Mutating an antibody against a bacterial post-transcriptional regulator

The target was a bacterial post-transcriptional regulator from the Terrabacteria group, possibly just one domain of it. The binder was an antibody Fv, with heavy (HC) and light (LC) chains each numbered sequentially. Every structure and binding outcome here was computed, not measured.

Target sequence: MEFNNLSELYSRIKPALTSKKSDLKRVGIDYVKEEDIWNYLKETKWARTSNLSLADMVSDIFGLDDFTIEKYVRGNMNNIKREVNLVEVGNDLSE

Starting design: VH: EVQLVESGPGLVQPSQSLSITCTVSGFSLTDYIVHWVRQSPGKGLEWLGVIGAYDLTLYNAAFISRLSITKDNSKSQVFFKMNSLQPNDTAVYYCDRYDDKVQALDYWGQGTLVTVSA VL: DVLMTQSPLSLPVSLGDQASISCRSSQTVLDSNGNNYLEWYLQKPGQSPKLLIYKASNRYYGVPDRFSGSGSGTDFTLKISRVEAEDLGVYYCFQTFLLPLTFGGGTKLEIK

Modelled complex:
Amino acid sequence: MEFNNLSELYSRIKPALTSKKSDLKRVGIDYVKEEDIWNYLKETKWARTSNLSLADMVSDIFGLDDFTIEKYVRGNMNNIKREVNLVEVGNDLSE
Amino acid sequence: EVQLVESGPGLVQPSQSLSITCTVSGFSLTDYIVHWVRQSPGKGLEWLGVIGAYDLTLYNAAFISRLSITKDNSKSQVFFKMNSLQPNDTAVYYCDRYDDKVQALDYWGQGTLVTVSA
Amino acid sequence: DVLMTQSPLSLPVSLGDQASISCRSSQTVLDSNGNNYLEWYLQKPGQSPKLLIYKASNRYYGVPDRFSGSGSGTDFTLKISRVEAEDLGVYYCFQTFLLPLTFGGGTKLEIK
Repeated sequence: MEFNNLSELYSRIKPALTSKKSDLKRVGIDYVKEEDIWNYLKETKWARTSNLSLADMVSDIFGLDDFTIEKYVRGNMNNIKREVNLVEVGNDLSE
Repeated sequence: EVQLVESGPGLVQPSQSLSITCTVSGFSLTDYIVHWVRQSPGKGLEWLGVIGAYDLTLYNAAFISRLSITKDNSKSQVFFKMNSLQPNDTAVYYCDRYDDKVQALDYWGQGTLVTVSA
Repeated sequence: DVLMTQSPLSLPVSLGDQASISCRSSQTVLDSNGNNYLEWYLQKPGQSPKLLIYKASNRYYGVPDRFSGSGSGTDFTLKISRVEAEDLGVYYCFQTFLLPLTFGGGTKLEIK
């Protein structure tokens, strides 16, 4: 897959990101964006994992601990706001 | 035999860009992750960034504004580009294989010296 | 950034001696599963670094059993039970738990 791999990849896993965001909202964590879930998993696992399948990524999204992602986002809100780096994706992934 | 070989320009003028090609053999870039590290007398070993599956990258925040890592799996090549070089960027630049089962840099290239004239 | 502090900076030994090298991190490198993301590398003169130890205590393939790693969290030690001439060089610790990934400053093992 070529440069479109990142955009196509994001679009294929986006329903899982949306669903996880909704799950978080149900437990009172309503300020987590889909991009936050993406950036967390990319930084902690996906950019450092070989042979990463779509099934693995979906499993990681749903298995992500609610308080882990909440803590990650809260840490970012207390620092200089991290910018979403869209260079690796090739397209703008803004909400 | 696992091997990584860095190929770079040697000498770079201040404010110019650096391009290094890492050519790998004995393994597939679809199976392993590649990190970039440099070594200088003033700062020792510094981690620069990583490229993995789906060309996902992470960069050391100190370099993110001027660093780009890409690859071509079919050519077994990883490409390192860094802009706006200054004399303190003089270092030996390495590409390193990361095995995510061992979770360590198990093979290093021999490195390529990049000198930025003062 | 996680600061990795090695001591001593230089460790002169006689061949056959035991050597002990310390690495301390400014933040824990231990994950919730009990894994320490700490590695040890040896750089011999004129060579690239080579992996010795991963996850604090596991010897990489081909590394002699006279090398042992220990420690957890923020305090780590590399021991060499009987130093040989091929063990001389600079030892680096490296943490891969927190971004950016960071190396220690090195410990030079040299003959008295």

The site combined helical residues (Leu6, Leu9, Trp38, Lys42, Glu43 and Trp46 to Arg48) with a loop from Thr49 to Leu52. Below, residues without a chain label belong to the target.

The first candidate was HC Y32D+Y54F+T57R+D100S. HC Tyr32 grazed Ser50, HC Tyr54 packed against Leu9 and Leu52 and hydrogen bonded to the Leu52 backbone, HC Thr57 bonded to Lys42 and Glu88, and HC Asp100 to Ser50. Against the start, it was a predicted tie and was set aside. The phenylalanine lost the bond but reached Phe3 and Met57, the arginine added Val89, and the serine lost contact. Gains and losses may have cancelled.

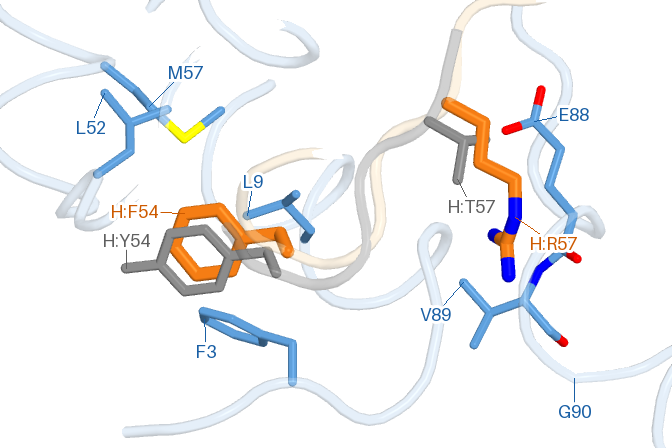
HC Y54F and T57R near Leu9, Leu52 and Glu88, with old side chains gray, new ones orange and target residues blue. The close-ups each come from a single predicted structure, whose polar contacts are dashed; the discussion ignores those that don't recur across predictions.

Next came HC D31L+L58I. HC Asp31 hydrogen bonded to Ser50 and Asn51, and HC Leu58 lay against Glu43, Ala47 and Arg48. Given these mutations, the binder was expected to bind worse. The Asn51 bond went, as leucine has no polar side chain, and the isoleucine missed Arg48. Neither loss could be singled out as the cause.

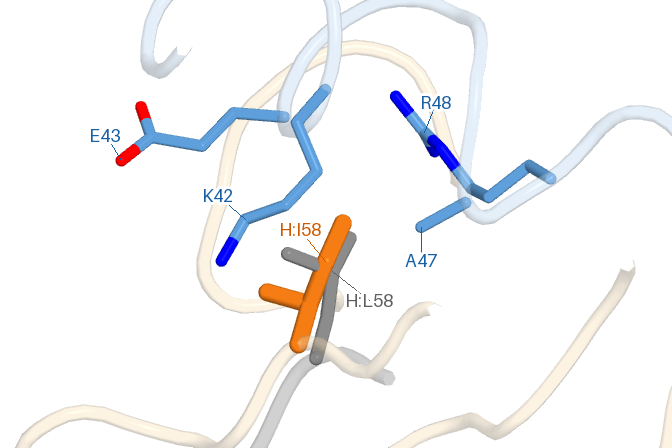
HC L58I beside Glu43, Ala47 and Arg48.

HC Y54F + LC L99F changed the tyrosine on Leu9 and Leu52 and a leucine resting on Glu43. With both adopted, modelled binding was looser. HC Phe54 spread across more hydrophobic surface but could not bond to Leu52, and LC Phe99 made no lasting contact. Extra packing apparently did not cover those losses.

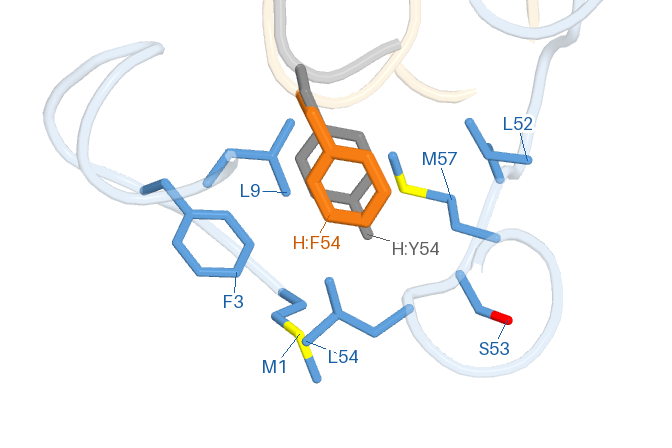
HC Y54F among Phe3, Leu9, Leu52 and Met57.

HC Y32F+Y54N+T57E+L58M altered a light touch on Ser50 and the residues meeting Leu52, Lys42 and Ala47. Introducing them weakened predicted binding sharply. No reliable pose emerged, though asparagine was probably a poor substitute for a ring on a greasy patch.

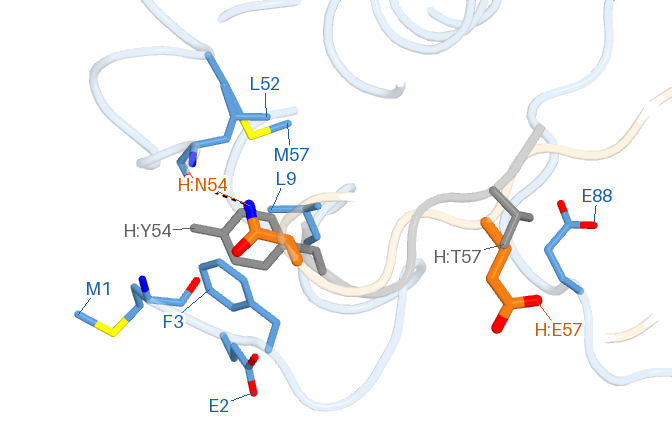
HC Y54N and T57E near Leu9, Leu52 and Glu88.

In HC I33V+L58R, the original HC Ile33 packed against Arg48 and Ser50, and HC Leu58 also met Arg48. Against the start, this lost heavily on predicted binding. Its pose was uncertain, but a positive charge beside Arg48 could have been repelled.

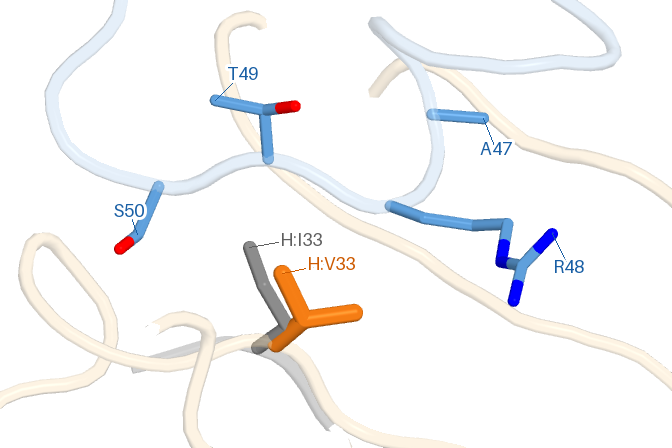
HC I33V beside Arg48 and Ser50.

HC T30D+I33R+L56I+D100L followed. HC Thr30 brushed Ser50 and Asn51, HC Ile33 and HC Asp100 held the Arg48 to Ser50 stretch, and HC Leu56 nestled among Leu6, Trp38, Lys42, Trp46 and Ala47. The binder was expected to bind far worse. With no dependable pose, another arginine near Arg48 was only one suspect.

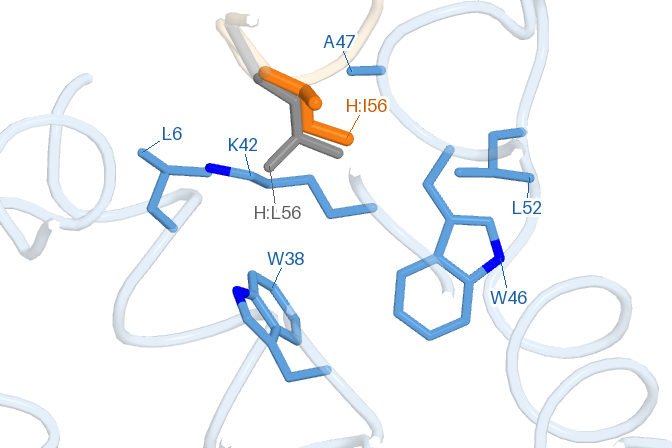
HC L56I, overlaid on the earlier pose, among Leu6, Trp38 and Trp46.

HC L56W+L58I replaced the leucine between Trp38 and Trp46 and the one on Glu43. Once these were in, modelled binding was much looser. The complex could not be placed with confidence, and tryptophan may have been too bulky for the pocket.

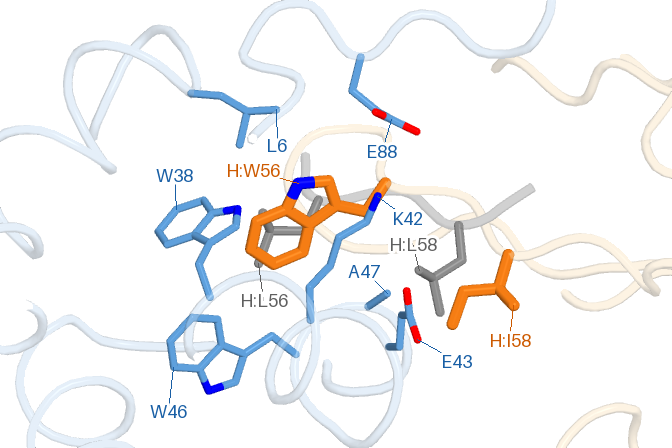
HC L56W and L58I near Trp38, Glu43 and Trp46.

Then came HC T30S+D55G+L56F + LC L101I. Besides the pocket leucine, these were marginal positions: HC Thr30 brushed the loop, HC Asp55 had no regular partner, and LC Leu101 skimmed Arg48. Predicted binding weakened greatly. The phenylalanine kept the pocket contacts and added Leu9, but the pose shifted, pulling HC Tyr54 off Leu9 and HC Ile33 off Ser50. The larger ring or the flexible glycine may have moved the antibody.

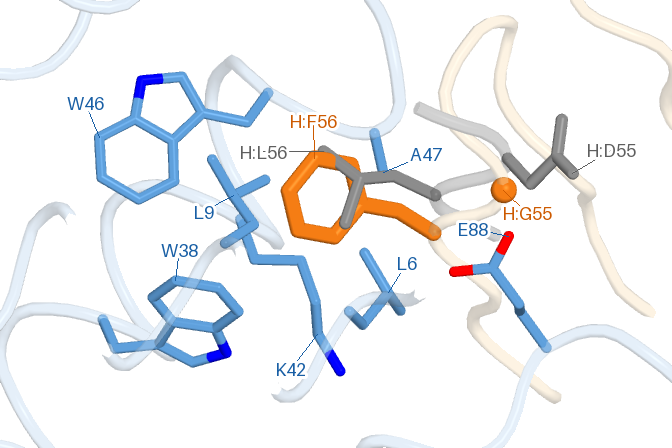
HC L56F and D55G near Leu6, Trp38 and Trp46.

HC D31Y+V50E+Y54F + LC L99N changed the residues bonding to Asn51 and Leu52, a valine grazing Ala47 and Arg48, and the leucine on Glu43. It likely lost to the start on binding. The glutamate packed against Ala47 without pairing with Arg48, the asparagine left Glu43, and HC Tyr31 and HC Phe54 formed no hydrogen bonds. Those missing bonds plausibly contributed.

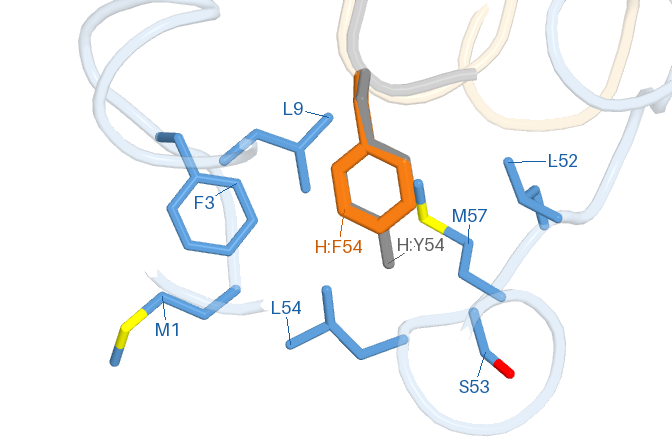
HC Y54F beside Phe3, Leu9 and Leu52.

HC H35D+Q103L replaced two residues that had no consistent contact with the target. Given the pair, the binder was predicted to bind better, and it became the best design so far. HC Asp35 formed a salt bridge with Arg48, while HC Leu103 stayed clear of the target. The charge pair was the likeliest reason, though the mutations were not tested separately. HC Asp31 lost its Asn51 bond, suggesting that bond was dispensable.

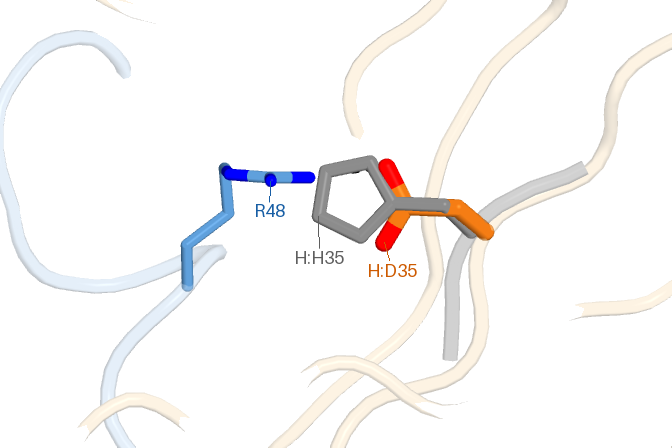
HC H35D beside Arg48.

On that new base came HC Y32F+I33K+Y54R+Y98F. HC Tyr32 grazed Ser50, HC Ile33 and HC Tyr98 flanked Arg48, and HC Tyr54 covered Met1, Phe3, Leu9 and Leu52. Modelled binding became far looser, with no trustworthy pose. Lysine near Arg48 and arginine on a hydrophobic patch were both plausible mismatches.

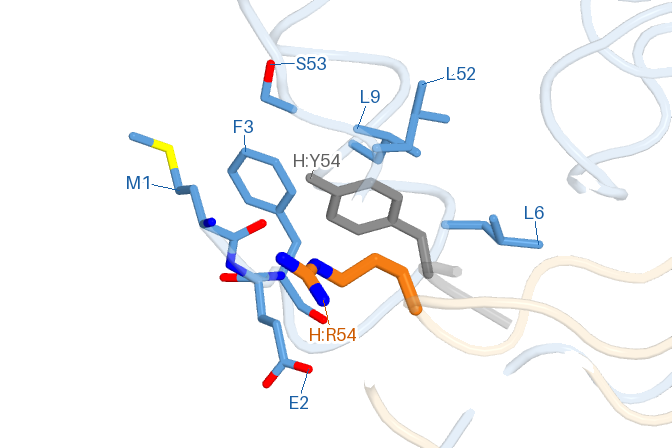
HC Y54R, overlaid on the earlier pose, near Phe3, Leu9 and Leu52.

HC I33M+D35H+Y54F+L58I changed the packing and salt bridge at Arg48, the tyrosine on Leu52, and the leucine now on Lys42, Glu43 and Ala47. Predicted binding fell steeply. The pose was unresolved, and removing the acid's charge may have been part of the cost.

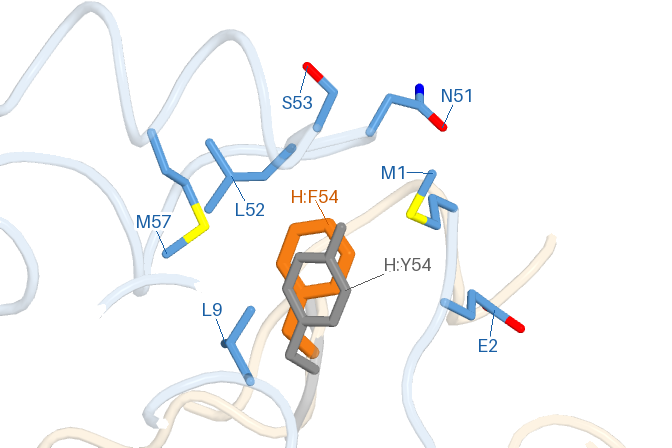
HC Y54F, overlaid on the earlier pose, near Leu9, Leu52 and Met57.

In HC D31S+G52L, the aspartate had bonded to Ser50 through its backbone, and the glycine had just reached Ala47. Against the best design so far, this was a large predicted loss. No convincing pose was found. Glycine often sits where no side chain fits, so leucine may have crowded the interface.

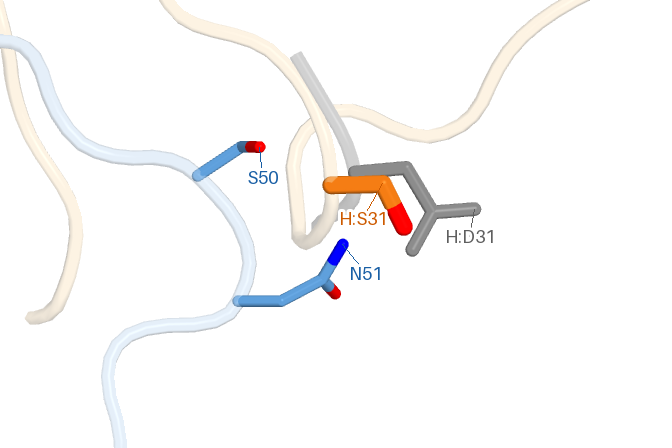
HC D31S, overlaid on the earlier pose, beside Ser50 and Asn51.

HC T30Q+D55E+D100W + LC L101I combined light contacts with Asn51, Leu6 and Arg48 and the aspartate bonding to both the backbone and side chain of Ser50. The binder was expected to bind much worse, and its pose was uncertain. Since serine at HC 100 had featured in a tie, tryptophan's bulk seemed a likelier problem than lost bonds alone.

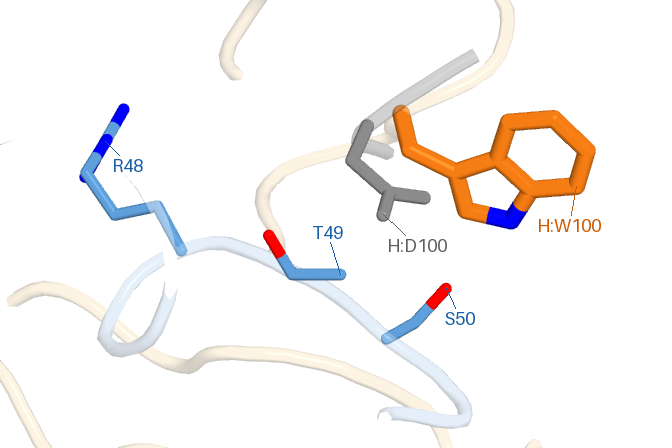
HC D100W, overlaid on the earlier pose, near Arg48, Thr49 and Ser50.

HC D35H+D55G+L103G + LC T96D changed the salt-bridging aspartate, a leucine away from the target, and residues skimming Leu6 and Arg48. With these adopted, modelled binding was far looser and no firm pose remained. Losing the bridge could have hurt, as could loosening the antibody's loops with glycine.

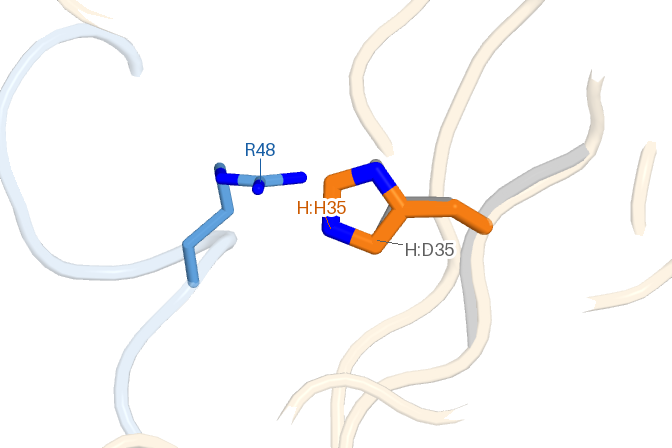
HC D35H, overlaid on the earlier pose, beside Arg48.

Next was HC T30K+A53V+L58V + LC L101I. HC Thr30 brushed Asn51, HC Ala53 fell just short of packing on Thr49 and Leu52, HC Leu58 lay on Lys42, Glu43 and Ala47, and LC Leu101 skimmed Arg48. Introducing these improved predicted binding, making this the best design so far. HC Val53 packed against Ser50 and Leu52, HC Val58 kept Lys42 and Glu43, and the other two stayed peripheral. LC Leu99 also settled on Arg48. A closer fit to the loop may have helped, but no mutation was isolated.

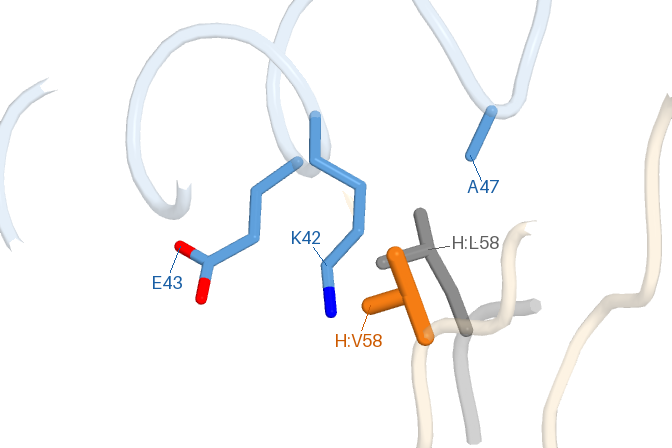
HC L58V beside Lys42, Glu43 and Ala47.

From there, HC D31E+I33T+V58A + LC L99P altered a faint Ser50 contact, the isoleucine on Arg48 and Thr49, the valine on Lys42 and Glu43, and the leucine on Arg48. It likely lost on binding. The threonine gave up Thr49, the alanine gave up Lys42, and the proline met Thr44 instead of Arg48. Smaller side chains probably left the interface underfilled.

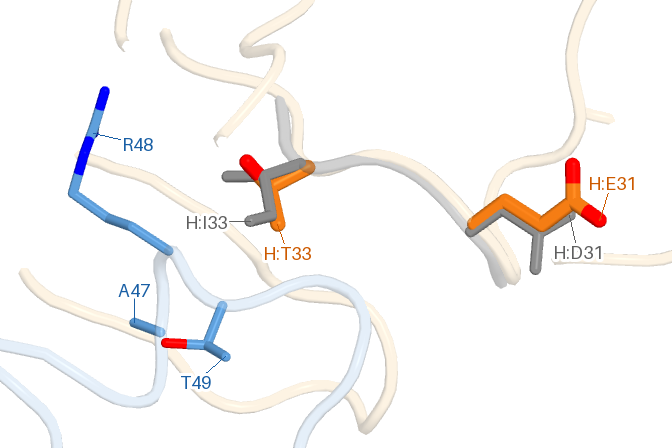
HC I33T and D31E near Arg48 and Thr49, with the earlier binder overlaid on the new pose.

HC D31S + LC N33K replaced an aspartate grazing Ser50 and an asparagine with no lasting contact. The binder was expected to bind about the same, so the pair was not kept. Neither new residue gained a partner, consistent with both lying at the margins.

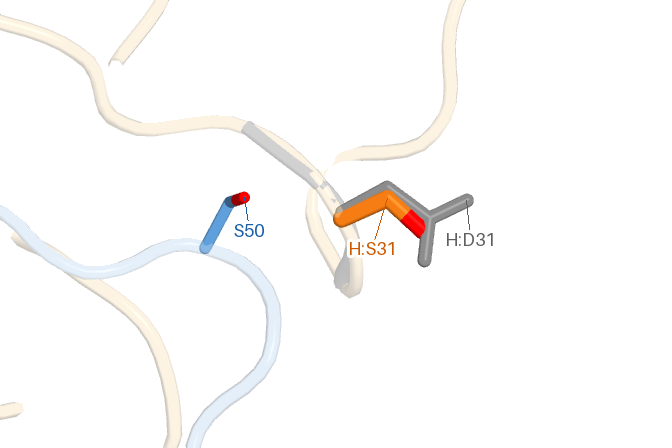
HC D31S beside Ser50, with the earlier binder overlaid on the new pose.

The best design overall carried HC T30K+H35D+A53V+L58V+Q103L + LC L101I. It was predicted to bind far better than the start, with a confidently modelled interface.

Final design: VH: EVQLVESGPGLVQPSQSLSITCTVSGFSLKDYIVDWVRQSPGKGLEWLGVIGVYDLTVYNAAFISRLSITKDNSKSQVFFKMNSLQPNDTAVYYCDRYDDKVLALDYWGQGTLVTVSA VL: DVLMTQSPLSLPVSLGDQASISCRSSQTVLDSNGNNYLEWYLQKPGQSPKLLIYKASNRYYGVPDRFSGSGSGTDFTLKISRVEAEDLGVYYCFQTFLLPITFGGGTKLEIK

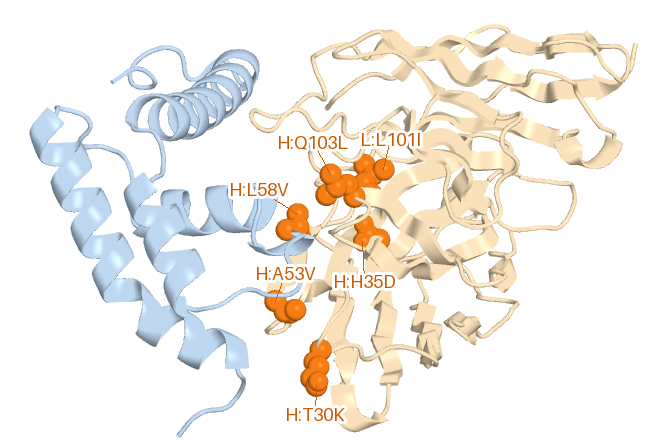
The final complex, with the target pale blue, the binder pale orange and side chains that differ from the start as orange spheres.

For this target, the predictions favored surrounding Arg48 with an acid at HC 35 and packing from HC Ile33, HC Tyr98 and LC Leu99. They favored leucine at HC 56 in the Trp38 and Trp46 pocket, and tyrosine at HC 54, where it both covered Leu9 and Leu52 and bonded to the target's backbone. Compact valines at HC 53 and 58 suited the loop and helix, while HC Asp100 bonded to Ser50 and the HC Thr57 backbone to Lys42. Because mutations always came in groups, the warnings remain inferences: avoid positive charge beside Arg48, bulk at HC 52, 56 or 100, charged or small polar residues at HC 54, and trimming the packing around Arg48.